Student: The target is an anti-sigma regulatory factor from Eubacteriales.

Target sequence: MSGNFDEITINLPKKAEYLSFVRLTVSGLVSKIGFDIDTVEDIKVVVSEICSRIVSSDCDPNQYYDIKFKLYKDGFQAVFKVPHCLAQCLFEGDSGEFAKAIISSLTDEFSITCSDNCIITIGKNLGDSVNG

Starting nanobody: EVQLVESGGGLVKPGGSLRLSCAASGFAVGDVPMAWFRQAPGKEREFVSAISPRGATRYADSVKGRFTISRDNAKNSLYLQMNSLRAEDTAVYYCAAQVYNDDDILTIYWGQGTLVTVSS

Folding the sequences together gives this model.
Amino acid sequence: MSGNFDEITINLPKKAEYLSFVRLTVSGLVSKIGFDIDTVEDIKVVVSEICSRIVSSDCDPNQYYDIKFKLYKDGFQAVFKVPHCLAQCLFEGDSGEFAKAIISSLTDEFSITCSDNCIITIGKNLGDSVNG
Amino acid sequence: EVQLVESGGGLVKPGGSLRLSCAASGFAVGDVPMAWFRQAPGKEREFVSAISPRGATRYADSVKGRFTISRDNAKNSLYLQMNSLRAEDTAVYYCAAQVYNDDDILTIYWGQGTLVTVSS
């Protein structure tokens, strides 16, 4: 996924009550790209899983988090910039390994890249959802 | 109440096969992500395989090509077919499911485990 894209950023409180808003937003954004309903549901599961783990974590004192959506002609990315300490605990243990396995199985791109902060990226390409 | 009950473990010789079953209640197997994990004596629990609601699968490198995860929605059960078993596959195998709790947060539920021993 590269080339021109629209970028939409939302800032959310770390509260479970806003997870349904995230799912609705993802549904609306990725439907515009032309993903089929099954792929839309997969992206919603992945984004919701990451948000749920951020909301539930005690590793980070911040009360808010950002989600950056990148909408390409040929795909979708969701990008989470998180503190290093949060990234270490988000996918720790058996729970984290389960989550990473599911995210990897439902996306074309899943990476965690760290420097001062960590960048979690998930991505899905348009047109290949049925070749799996 | 979410419950997961594994069965099918036992003693098997290297090269043999076993099929593990996980009977689920409190949710529909086809609606949530499910997985198998295992814990060998003296080691941490490790990921084995997972299946998404739409049937997308993932395997640990150590079991790819030998193990197959599947499910039967009518029996509300998850399965792990284990072929070409090796001594290093000896472990307690756990069924796991991610189900939304009352606060709309995905929560992992675990079964009690079933012992697989691969020995000459």

Tutor: All structures and binding effects here are computed rather than measured, so they may be mistaken.

Student: What happens when the binder's tyrosine 100, in CDR3, goes to arginine?

Tutor: The mutation is predicted to be beneficial and gives us the current lead. Tyrosine hydrogen-bonds to target Ser48, whereas arginine loses that bond and sits near the similarly charged target Arg23. These contacts don't explain the gain.

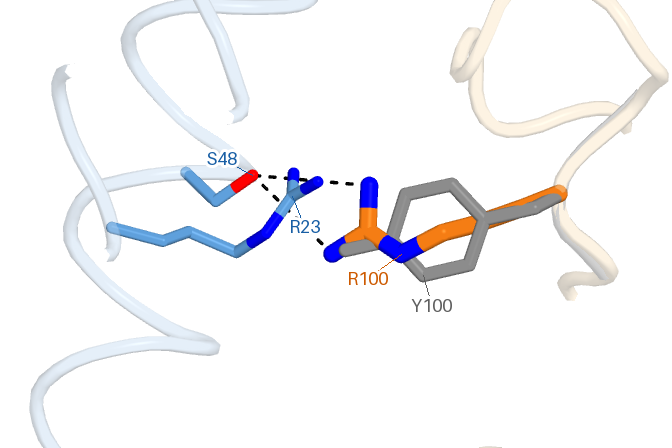
Tyrosine 100 (gray) to arginine (orange), with target Arg23 and Ser48 (blue). Only one of the repeated predictions is pictured each time, with dashes for its possible hydrogen bonds; only those that persist from model to model count as bonds in the text.

Student: And isoleucine 105 to phenylalanine, in the same loop?

Tutor: That is predicted to be deleterious, so isoleucine stays. Both side chains rest against target Ala16, so the ring adds bulk without finding a new partner.

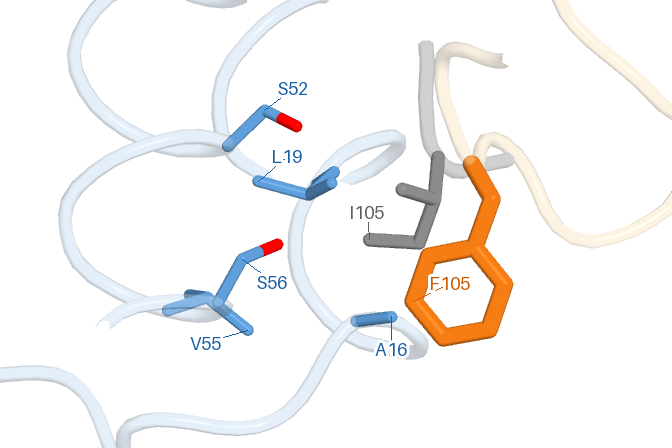
Isoleucine 105 to phenylalanine, with target Ala16, Ser52 and Val55.

Student: What about alanine 96 to leucine, at the base of CDR3?

Tutor: It is predicted to be strongly deleterious and is dropped. Alanine lies against target Phe98, and with leucine the binder can no longer be placed reliably. The branched side chain probably crowds that ring.

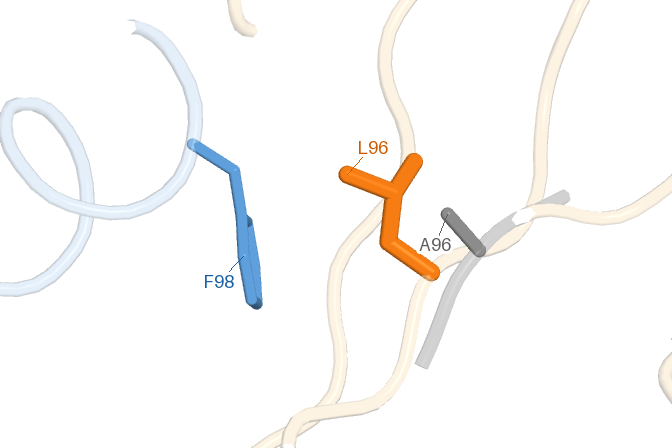
Alanine 96 to leucine, with target Phe98.

Student: How does alanine 96 to phenylalanine fare?

Tutor: This step is predicted to be deleterious, so the current lead stands. Like alanine, phenylalanine contacts target Phe98. Binder Gln98 gains a hydrogen bond to target Ser95, while binder Arg100 leaves target Arg23 for a salt bridge with target Glu49 and a hydrogen bond to target Ser52. However, binder Arg45 loses its packing against target Asp94. The extra bulk may shift the fit at a cost that the new bonds don't repay.

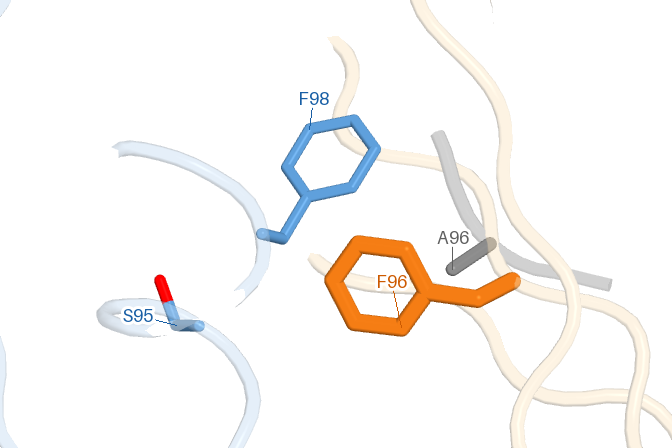
Alanine 96 to phenylalanine, with target Ser95 and Phe98.

Student: In CDR2, what does arginine 58 to glutamate do?

Tutor: The charge reversal is predicted to be beneficial and is carried forward. Arginine touches target Ala101 and Ser104, while glutamate keeps only Ala101. No salt bridge appears, so the contacts leave the benefit unexplained.

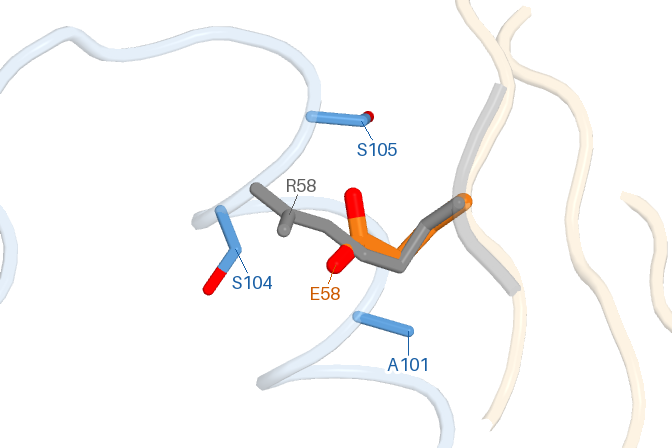
Arginine 58 to glutamate, with target Ala101, Ser104 and Ser105.

Student: And alanine 96 to glycine?

Tutor: Glycine is predicted to be deleterious, so alanine remains. Removing the methyl group nearly abolishes contact with target Phe98. Since larger residues also do worse, alanine seems to match the available space.

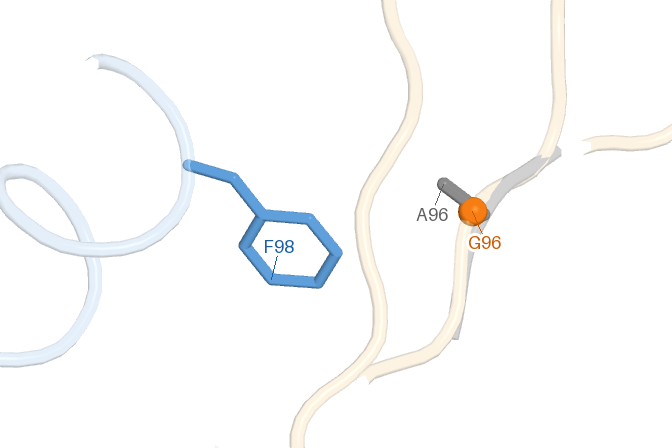
Alanine 96 to glycine, with target Phe98.

Student: What comes of arginine 54 to tyrosine, in CDR2?

Tutor: It is predicted to be severely deleterious and is discarded. Arginine forms salt bridges with target Asp38 and Asp42, whereas the tyrosine variant has no dependable binding arrangement. A neutral ring presumably cannot replace a positive charge at this acidic patch.

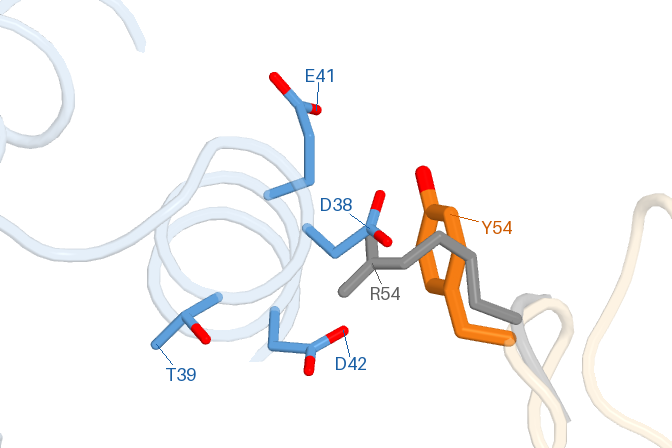
Arginine 54 to tyrosine, with target Asp38, Glu41 and Asp42.

Student: Suppose we return arginine 100 to tyrosine?

Tutor: Going back is predicted to be deleterious, so we keep arginine. The reversal removes the positive charge beside target Arg23, but in this background tyrosine finds no lasting partner. Why arginine does better remains unclear.

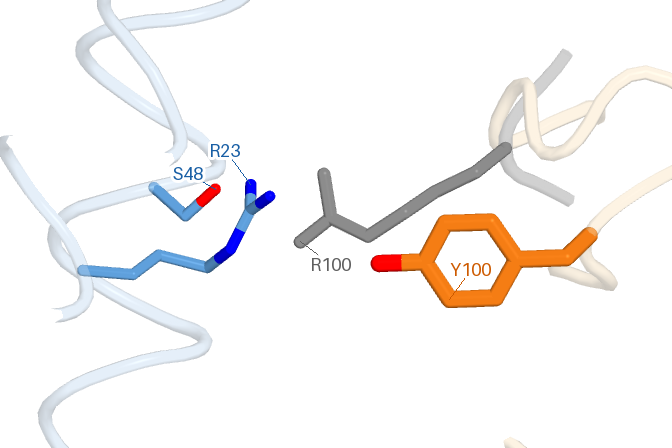
Arginine 100 to tyrosine, with target Arg23 and Ser48.

Student: What about glutamine 98 to tryptophan, in CDR3?

Tutor: That mutation is predicted to be strongly deleterious, leaving the current lead unchanged. The binder's glutamine sits against target Phe98, and with tryptophan no convincing complex emerges. The large indole may simply not fit.

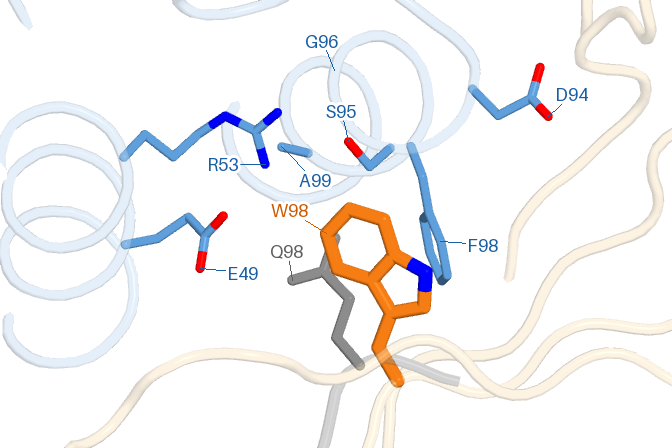
Glutamine 98 to tryptophan, with target Glu49, Ser95 and Phe98.

Student: And isoleucine 105 to leucine?

Tutor: Leucine is predicted to be beneficial and joins the current lead. It retains the contact with target Ala16 and also reaches target Ser52. The two side chains are the same size, so branching farther from the backbone likely suits this helical surface.

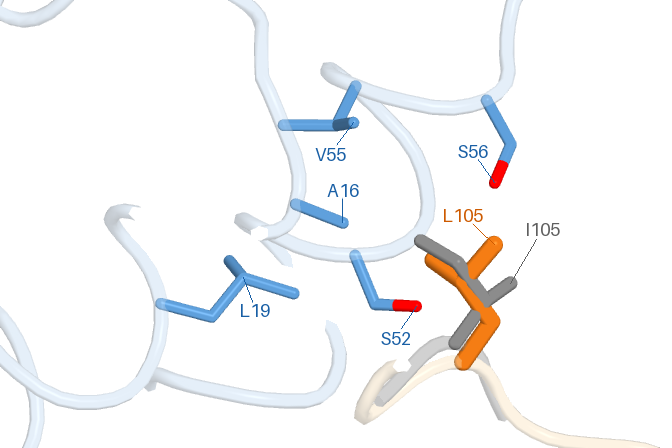
Isoleucine 105 to leucine, with target Ala16, Ser52 and Val55.

Student: How about leucine 105 to tyrosine?

Tutor: This is predicted to be deleterious, and leucine stays. The contacts with target Ala16 and Ser52 disappear, with nothing stable replacing them. Together with the phenylalanine result, that suggests aromatic rings fit poorly here.

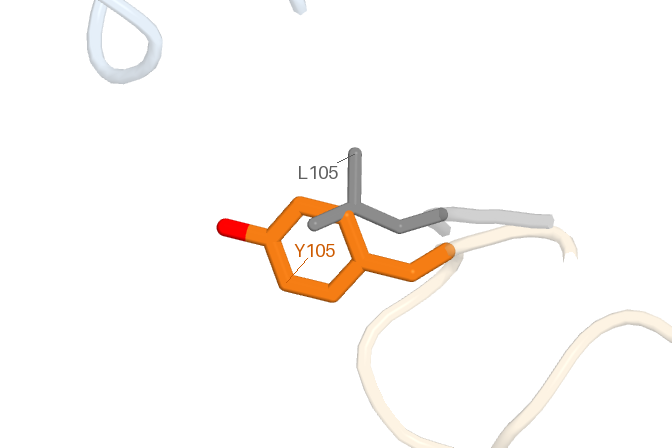
Leucine 105 to tyrosine, with the previous binder overlaid on the new pose.

Student: What does alanine 50 to tyrosine do in CDR2?

Tutor: It is predicted to be deleterious and is not kept. Alanine only grazes target Ala101 and Ile102, while tyrosine presses against both, plus target Phe98 and Ser105. Binder Glu58 also gains contact with target Ser105, but binder Ala56 loses it, and binder Ser52 parts from target Leu106. The ring may be wedging the rest of its loop away.

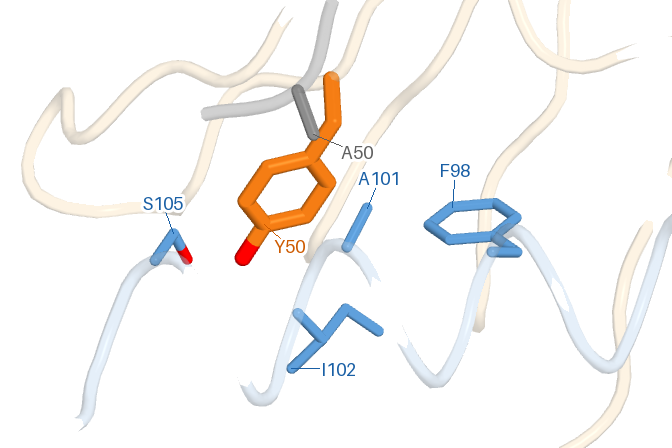
Alanine 50 to tyrosine, with target Phe98, Ala101, Ile102 and Ser105.

Student: And next door, isoleucine 51 to methionine?

Tutor: That step is predicted to be beneficial, so methionine is retained. Either residue makes only glancing contact with target Ile102. The contacts offer no explanation, though an indirect effect on CDR2 is possible.

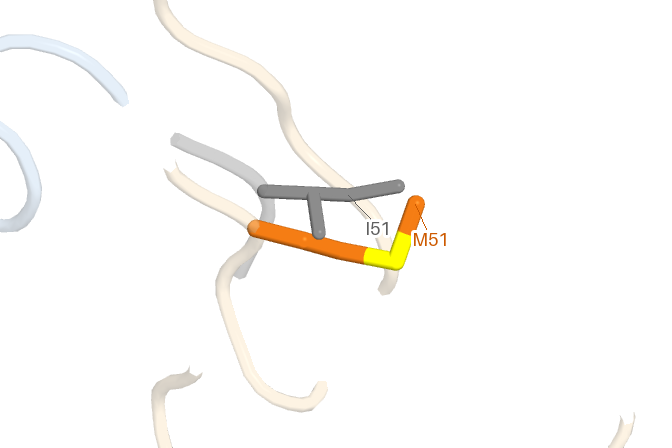
Isoleucine 51 to methionine, with no target residue near enough to draw.

Student: What about arginine 54 to histidine?

Tutor: Histidine is predicted to be deleterious, so arginine remains. In the current lead, arginine lies against target Asp38 and forms a salt bridge with target Asp42. Histidine touches target Asp38 and Glu41, but offers Asp42 only a hydrogen bond. As with tyrosine, losing the full positive charge is the likely cost.

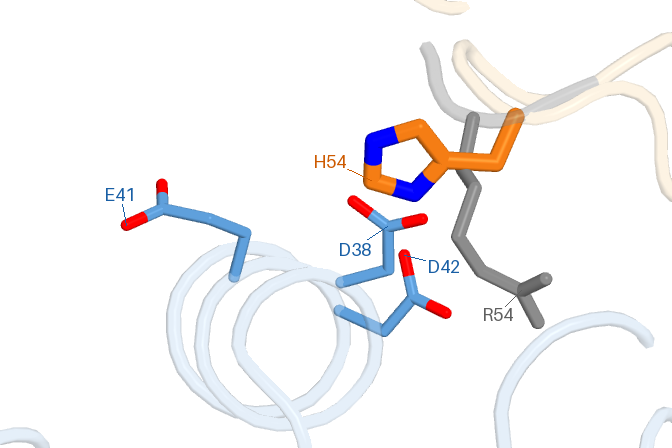
Arginine 54 to histidine, with target Asp38, Glu41 and Asp42.

Student: And methionine 34 to lysine, in CDR1?

Tutor: The mutation is predicted to be beneficial and enters the current lead. Both residues scarcely reach target Phe98. Binder Leu105 regains a contact with target Ser52 that has lapsed in the meantime, so the effect may be indirect.

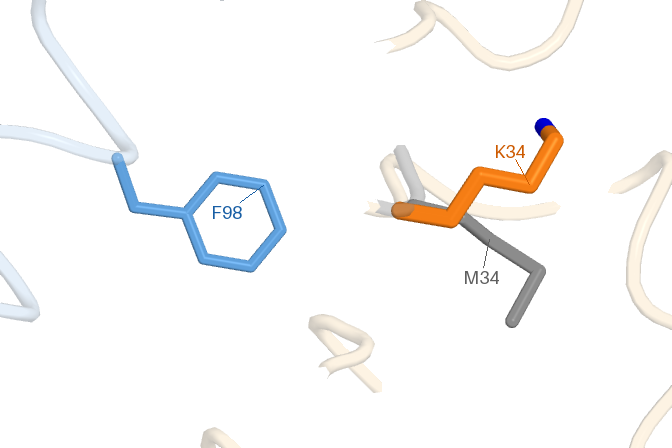
Methionine 34 to lysine, with target Phe98.

Student: Which design is best overall?

Tutor: The one combining Lys34, Met51, Glu58, Arg100 and Leu105. Together, these mutations are predicted to be strongly beneficial relative to the start, and the interface is modelled with confidence.

Final sequence: EVQLVESGGGLVKPGGSLRLSCAASGFAVGDVPKAWFRQAPGKEREFVSAMSPRGATEYADSVKGRFTISRDNAKNSLYLQMNSLRAEDTAVYYCAAQVRNDDDLLTIYWGQGTLVTVSS

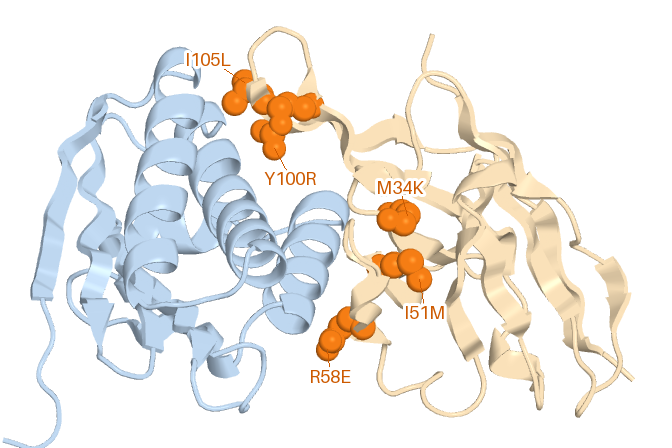
The final complex, with the target pale blue, the binder pale orange and the mutated side chains as orange spheres.

Student: So what does this target want from a binder?

Tutor: The predictions favor a snug cradle for target Phe98, built from binder Pro33, Ala35, Phe37, Ala50, Ala96, Gln98 and Ile108. Alanine is preferred at 96, and large rings at 50 or 98 are best avoided. Nearby, binder Arg45 and Trp110 meet target Asp94, though neither is varied here.

They also favor a positive arginine at binder position 54, facing target Asp38 and Asp42, and an aliphatic leucine at 105, against target Ala16, Ser52 and Val55. Binder Lys34, Met51, Glu58 and Arg100 are preferred for less evident reasons. They disfavor weakening the charge at 54, placing aromatics at 105, and adding bulk around target Phe98, even when that bulk brings new contacts.